Side-chain changes in a nanobody against a Ferrovibrio PAS domain-containing protein

The surface covered by this nanobody, on a PAS domain-containing protein from Ferrovibrio, spanned helices, strand residues and a loop with two consecutive prolines. It presented leucines and a tryptophan among polar and charged side chains. All structures and effects on binding described here were computed, and none was measured in an experiment.

Target sequence: MAFHVPVEIDSRDARAQFTRLAPEQAVANPDCRLAIDLWQAKRAGRAMPARADFDPVELKPILPRLILIEVIEDPPDFRYRLAGTMSRDLRGVEVTGHSVLELVPQQHGLRLWNDLCEMQRERSLQYVQISVIASSGEPMSYRVLRLPLGGDGETMDMVMVVQDYGNSLPLLRKYFDDARGGGR

Starting nanobody sequence: QVQLVESGGGLVQPGGSLRLSCAASGFTFSDHMMTWVRQAPGKGPEWIATIFWNGITSHDDSTKGRFTISRDNAKNTLYLQMTSLKPEDTALYYCAKPKGPMEIGNVDGLDYRGPGTQVTVSS

Predicted starting complex, target first:
Amino acid sequence: MAFHVPVEIDSRDARAQFTRLAPEQAVANPDCRLAIDLWQAKRAGRAMPARADFDPVELKPILPRLILIEVIEDPPDFRYRLAGTMSRDLRGVEVTGHSVLELVPQQHGLRLWNDLCEMQRERSLQYVQISVIASSGEPMSYRVLRLPLGGDGETMDMVMVVQDYGNSLPLLRKYFDDARGGGR
Amino acid sequence: QVQLVESGGGLVQPGGSLRLSCAASGFTFSDHMMTWVRQAPGKGPEWIATIFWNGITSHDDSTKGRFTISRDNAKNTLYLQMTSLKPEDTALYYCAKPKGPMEIGNVDGLDYRGPGTQVTVSS
């Protein structure tokens, strides 16, 4: 018999909280401000700019903190197309080419999936604070800015993400390392 | 062409159990997210659970713990194991496959669905 019992989300993953912030708060971060300014300038009255509207030189200042997620219609998925060096430094693994659902802890992938589906529908920026509790009990948070992109200016086919981890990178790295080691 | 065919429904007493099956063809089943939905007479569709290609699941709270979604990729079959059945579980149960990424819990983007199998819970 090849019947599978589905994998349940670990109870430690239930300690993550995801808070939507007003996108204008993101401008306090210089990288997020640059991304928002470019996004607004490039969209030219459309719902969103295309990926092709951005010159790679314009994105160079934020590249280490930049993530691109591709929308795939068949089979349905959101898949990392590009992940800057901060992503590898933070997670200890390369995510490019993998689904957002492969994120560990699994709660993060599931929430991101639904946030991206919402972005497809709403076609608006998202600024999200992710609050987690380390195994030591220490609370931590980080933020991400998400901006929709679409080749036709109306239908999302990619998401530009700017990571806003502030001074929390070493503690967050330990959190993600523990989640991978504890996800057995 | 995509085909989804449900089976395993029937009449059952309260407290009973049923295992529903959904046979899939016309696409690469192992690559796709799959969803169970139910619809009682005169009511709108109600999401039950979703299972992704990697085995991750998400489940509506009202049936969590009583119903379990699973899949057998070798047999191209989706399952719903139902236990502790109640009269309010009486509904048409169908499986579904969206065309693109679909929000977990959304029933409006289910472009491919089967005809369903009737579950009736009655004394």

Residues are numbered sequentially along each chain, without an antibody numbering scheme. Each variant added one mutation to the running best and was compared with it.

Predicted binding of the target deteriorated sharply after I56G. In the starting design, this CDR2 isoleucine lay against target Q106 and L110. Glycine left no side chain to cover those helical residues, a plausible reason for the loss, although the variant could not be placed reliably on the target.

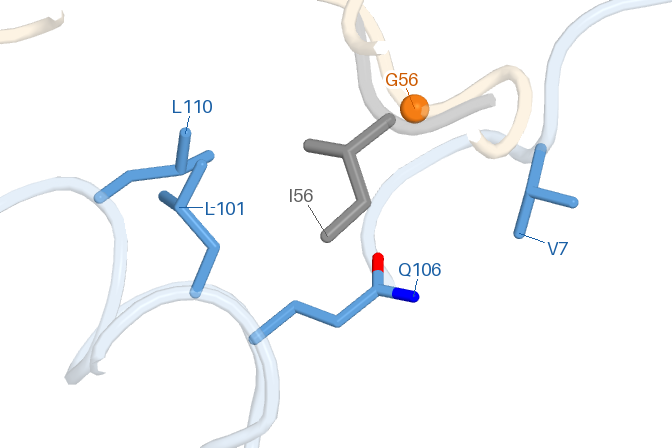
I56G laid onto the earlier pose, with the old side chain gray, the new residue orange and target V7, L101, Q106 and L110 blue. Here and below, any dashes link polar atoms that lie close in one sampled model; some don't hold up in repeat predictions, and the text doesn't count them.

Under I56M, the interface was predicted to become much weaker. No dependable binding arrangement emerged. Methionine is hydrophobic but longer and more flexible than isoleucine, so the result suggested that nonpolar character alone was not enough beside target Q106 and L110.

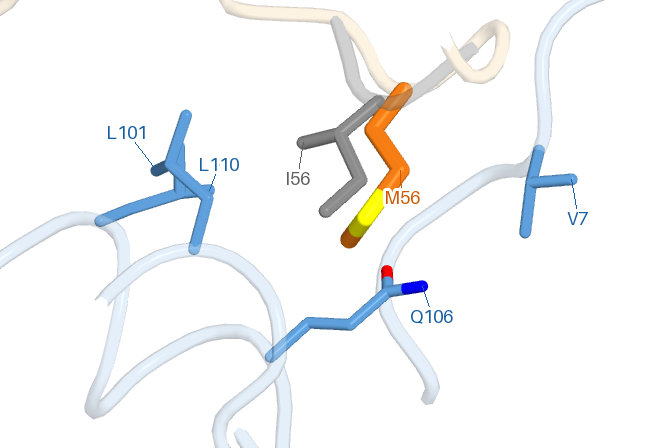
I56M overlaid on the earlier pose, with target V7, L101, Q106 and L110.

For I51L, also in CDR2, the prediction was enhanced binding, and this variant became the running best. Neither isoleucine nor leucine made a persistent contact with the target, so direct contacts did not explain the gain. Moving the side-chain branch may have adjusted how the neighbouring binder residues F52 and W53 were presented.

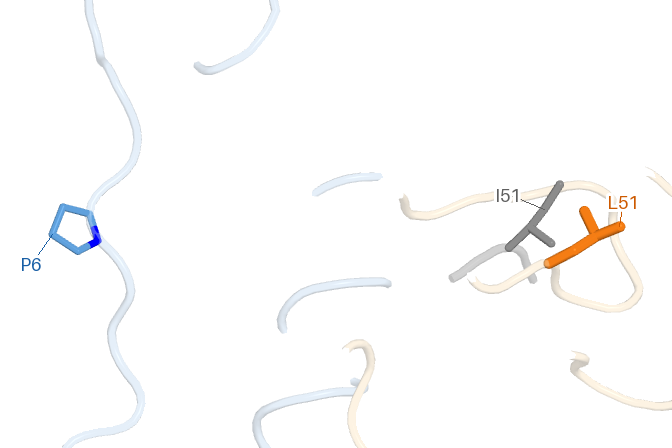
I51L shown with target P6.

Modelled binding remained comparable after I56L, and the running best kept isoleucine. Leucine touched target L101, Q106 and L110, just as isoleucine did in this background, consistent with their similar size and chemistry. Elsewhere, binder N54 gained a hydrogen bond to the backbone of target L101, while binder E103 came near the like charge of target E118. Those effects may have offset each other.

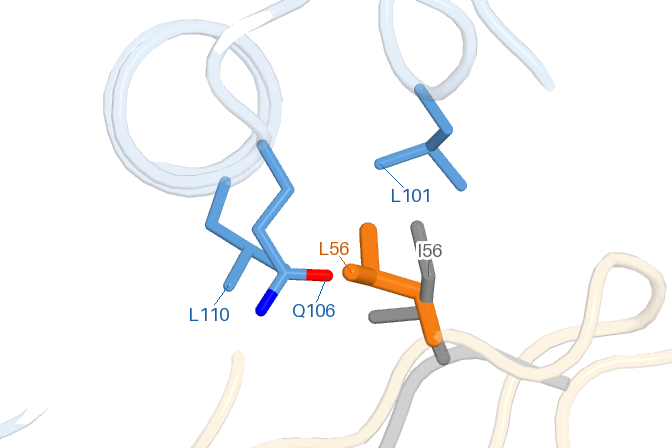
I56L beside target L101, Q106 and L110.

With I56F, the computed interface became weaker. Phenylalanine still reached target Q106 and L110 but gave up isoleucine's contact with target L101. A flat, rigid ring probably followed this patch less closely than a branched aliphatic side chain.

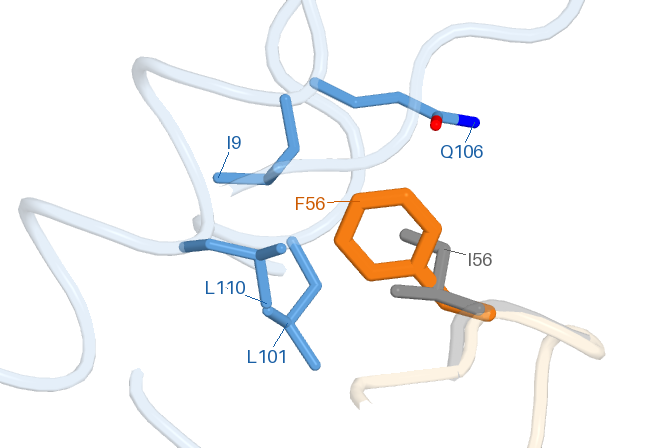
I56F with target I9, L101, Q106 and L110.

The prediction for F52W was greatly reduced binding. The CDR2 phenylalanine had rested against target L101 and W113, and with tryptophan there was no trustworthy model of the complex. The larger ring system may not have fitted the space between those hydrophobic residues.

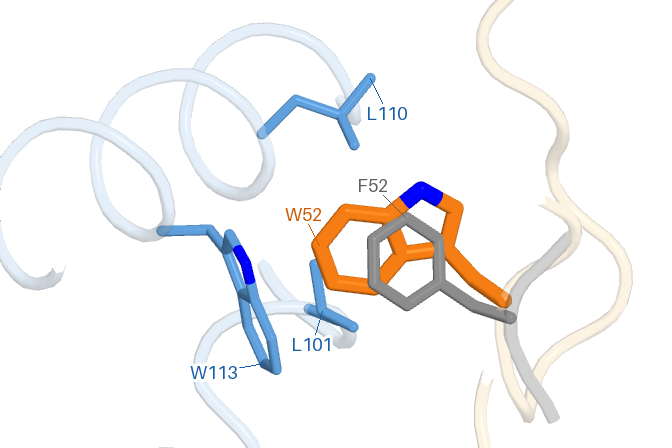
F52W laid onto the earlier pose, near target L101, L110 and W113.

Expected binding fell steeply after E103G in CDR3. The glutamate had lain along target N114 and C117 and formed a salt bridge with target R121. Glycine could supply neither the reach nor the charge, and may also have loosened the loop. The variant's position on the target was too uncertain to show what remained.

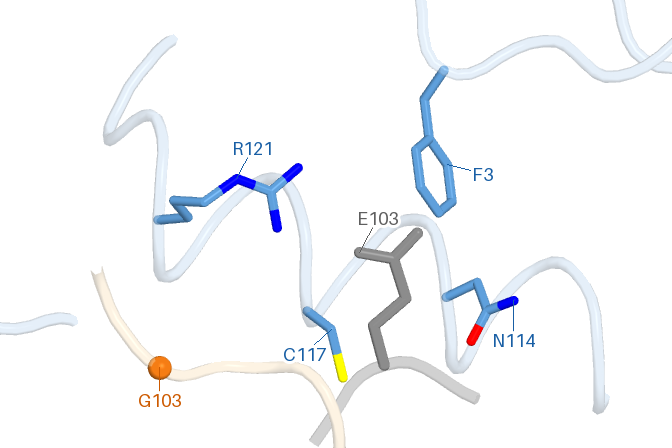
E103G overlaid on the earlier pose, with target F3, N114, C117 and R121.

Under G100V, the interface was predicted to weaken. This CDR3 glycine had only grazed target E73 and P76. Valine made fuller contact with E73, but its binder neighbour P101 lost contact with target I72 and E73. The added bulk seemed to disturb the loop's fit by more than its own contact repaid.

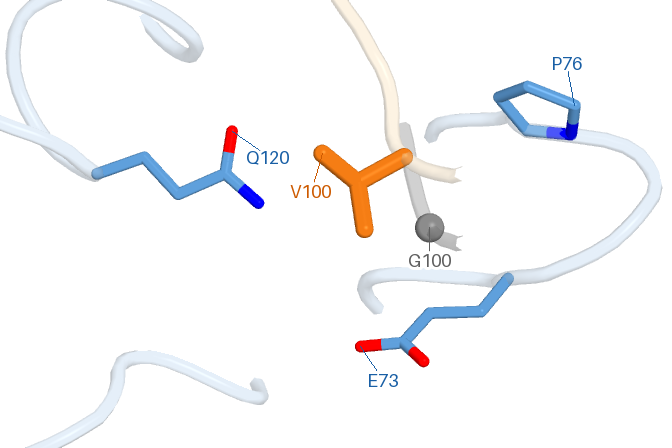
G100V with target E73, P76 and Q120.

For I56W, the call was a large drop in predicted binding. Isoleucine's contacts with target L101, Q106 and L110 gave way to a complex that could not be modelled with confidence. Taken with the milder loss for phenylalanine, this suggested that increasing aromatic bulk was increasingly hard to accommodate.

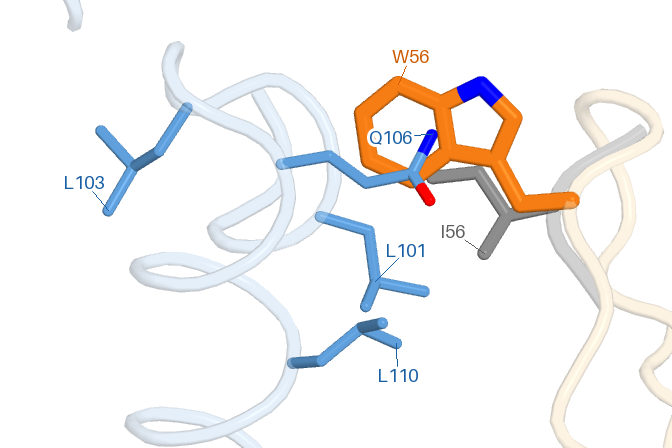
I56W placed on the earlier pose, beside target L101, L103, Q106 and L110.

Computed binding deteriorated after F52Y. Tyrosine preserved the ring's contacts with target L101 and W113, but binder I56 lost touch with target L101, and binder I104 with target W113. Making room for the polar hydroxyl may have unsettled the surrounding hydrophobic packing, a cost that the mutated residue's own contacts would not have revealed.

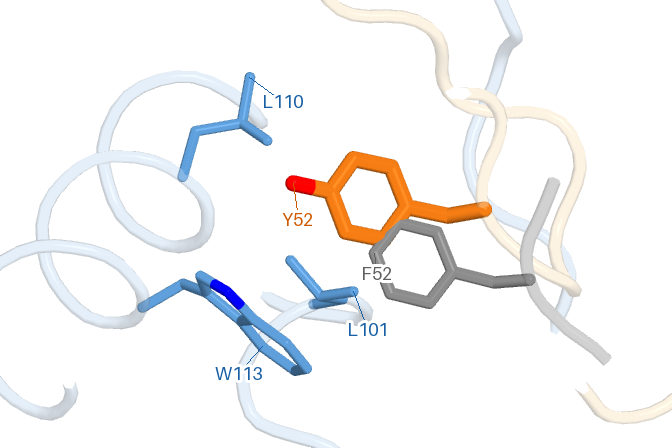
F52Y with target L101, L110 and W113.

Under W53R, the modelled interface became far weaker. This CDR2 tryptophan had stretched across target P76, D77, L101 and W113, linking the proline loop to the helical surface. Arginine might in principle have paired with D77, but no reliable arrangement emerged. A flexible, charged chain was probably a poor substitute for the broad ring.

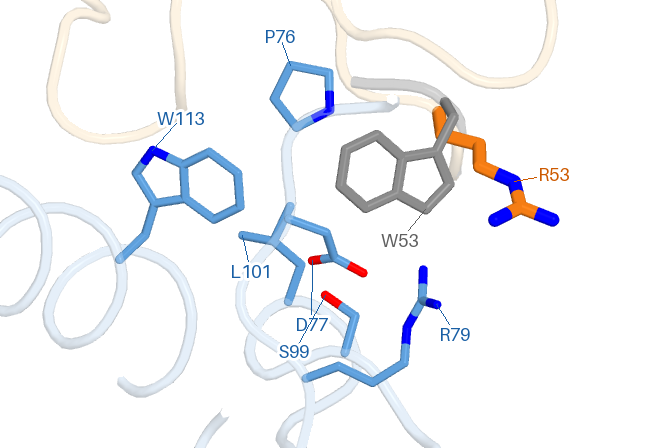
W53R laid onto the earlier pose, with target P76, D77, R79, S99, L101 and W113.

W53I was predicted to reduce binding severely. It too left the nanobody without a well-defined placement. Isoleucine retained hydrophobicity but was presumably too small to span from target P76 to W113. Both replacements pointed to the size and flat shape of tryptophan as the useful features.

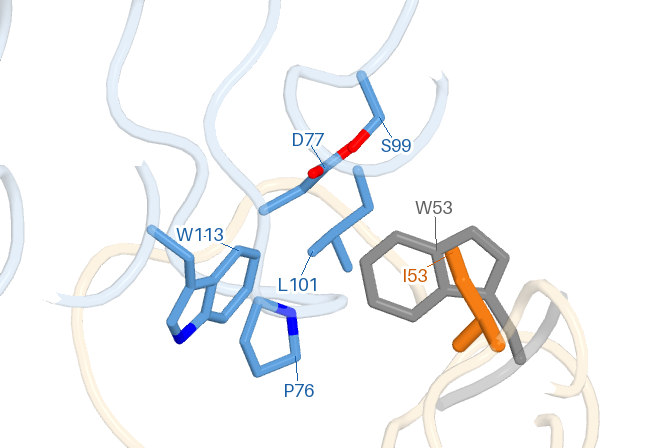
W53I overlaid on the earlier pose, with target P76, D77, S99, L101 and W113.

Predicted binding worsened greatly after G100H. Where glycine had brushed target E73 and P76, histidine introduced a whole ring, and its contacts could not be assigned reliably. Either space was short or CDR3 needed a backbone shape that glycine adopts most easily.

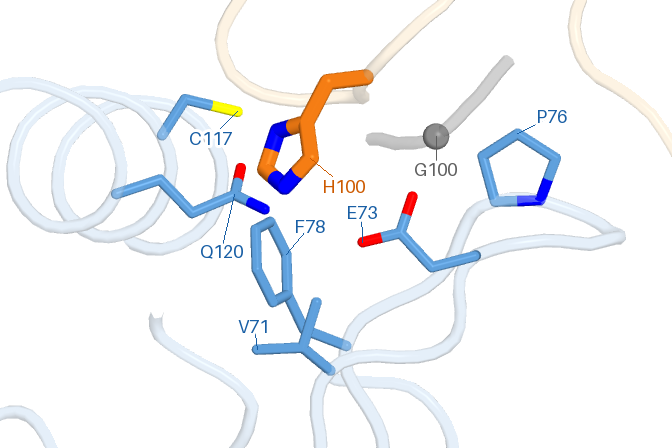
G100H placed on the earlier pose, among target V71, E73, P76, F78, C117 and Q120.

With E103N, the interface was expected to become much weaker. Asparagine kept the contact with target C117 and formed hydrogen bonds to target R121 and the backbone of target N114, but the salt bridge was gone. Neutral hydrogen bonds apparently could not replace the longer, charged glutamate, a reading that also fitted the loss with glycine.

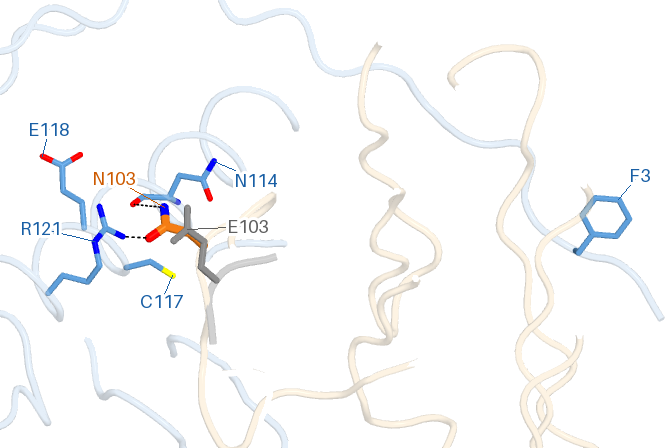
E103N with target F3, N114, C117, E118 and R121.

The prediction for I56S was a large loss of binding. The variant had no convincing placement on the target. Small, polar serine was unlikely to cover target L101, Q106 and L110 as isoleucine had, echoing the result for glycine at this position.

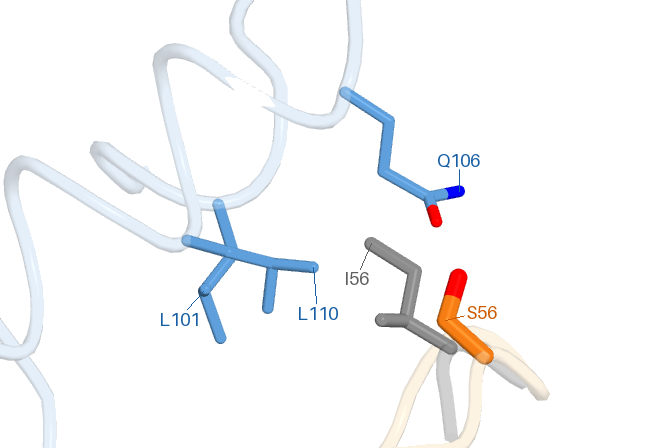
I56S laid onto the earlier pose, near target L101, Q106 and L110.

Modelled binding declined sharply after G100N. Glycine's light contact with target E73 and P76 gave way to an uncertain complex. Asparagine tolerates some of the unusual backbone angles open to glycine, so this loss, alongside those for valine and histidine, hinted that lack of room was at least part of the problem.

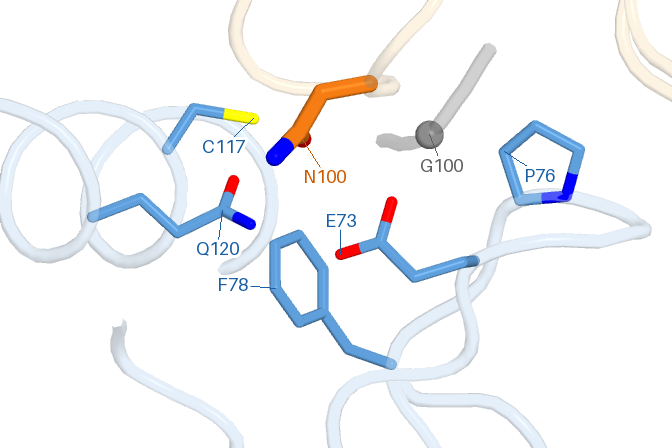
G100N overlaid on the earlier pose, with target E73, P76, F78, C117 and Q120.

Under P101L in CDR3, the predicted interface became stronger, and the mutation joined I51L in the running best. The binder's proline had touched target V71, I72, E73, P76, D77, F78 and W113. Leucine retained P76, D77, F78 and W113 as the nanobody shifted position. Binder H32 lost its hydrogen bond to target D74 and its contact with P75, and binder M33 parted from target W113. These losses did not explain the gain. Leucine may have fitted more snugly near F78 and W113, or removing proline may have let the loop settle.

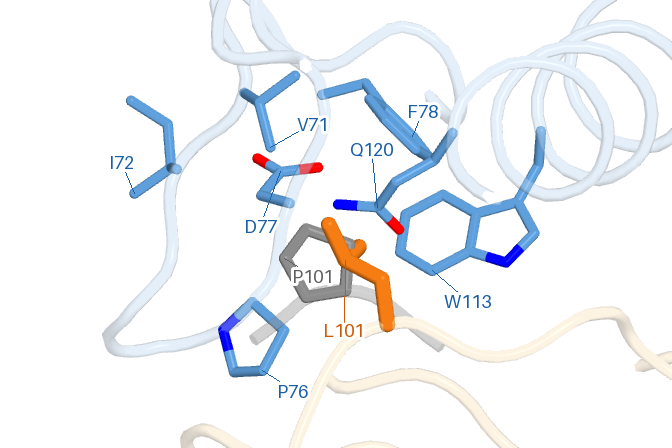
P101L with target V71, I72, P76, D77, F78, W113 and Q120.

For D31K in CDR1, the prediction was enhanced binding, and the mutation was carried forward. Aspartate and lysine both lay against target P75, so the contacts offered no clear cause. The charge reversal may have suited the nearby acidic target residues E73, D74 and D77, although no new salt bridge appeared.

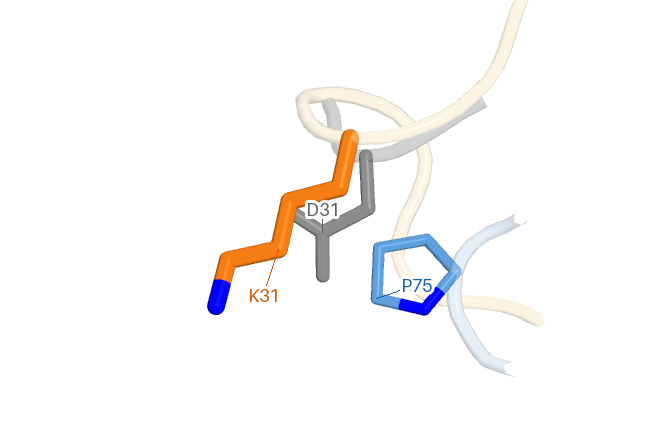
D31K beside target P75.

The best design overall combined I51L, P101L and D31K. It ranked far above the start in predicted binding, and its interface was modelled with confidence.

Final nanobody sequence: QVQLVESGGGLVQPGGSLRLSCAASGFTFSKHMMTWVRQAPGKGPEWIATLFWNGITSHDDSTKGRFTISRDNAKNTLYLQMTSLKPEDTALYYCAKPKGLMEIGNVDGLDYRGPGTQVTVSS

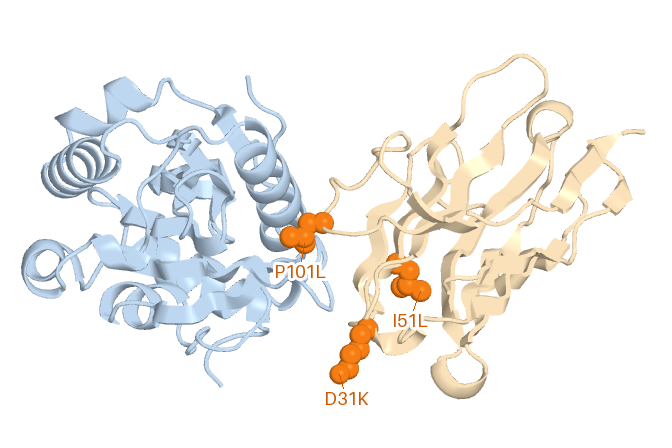
The whole final complex, with the target pale blue, the binder pale orange and the side chains changed by D31K, I51L and P101L as orange spheres.

The predictions favored a binder that covered target W113 and its hydrophobic surroundings with closely fitted side chains from CDR2 and CDR3. In CDR2, that meant phenylalanine at 52, tryptophan at 53, and a medium-sized, branched aliphatic residue, isoleucine or leucine, at 56 against target Q106 and L110. In CDR3, it meant glycine at 100, leucine at 101 against target F78 and W113, and glutamate at 103 opposite target R121. Binder M102 and I104 made backbone hydrogen bonds to target W113 and N114 respectively, though neither was varied. Lysine was preferred to aspartate at binder position 31, by the target's acidic stretch, and leucine to isoleucine at 51, probably for an indirect reason.

The predictions argued against adding a side chain at binder position 100, removing the charge at 103, replacing the broad ring at 53, or adding bulk or a hydroxyl at 52. At 56, they disfavored tiny, polar and aromatic residues, as well as the unbranched methionine.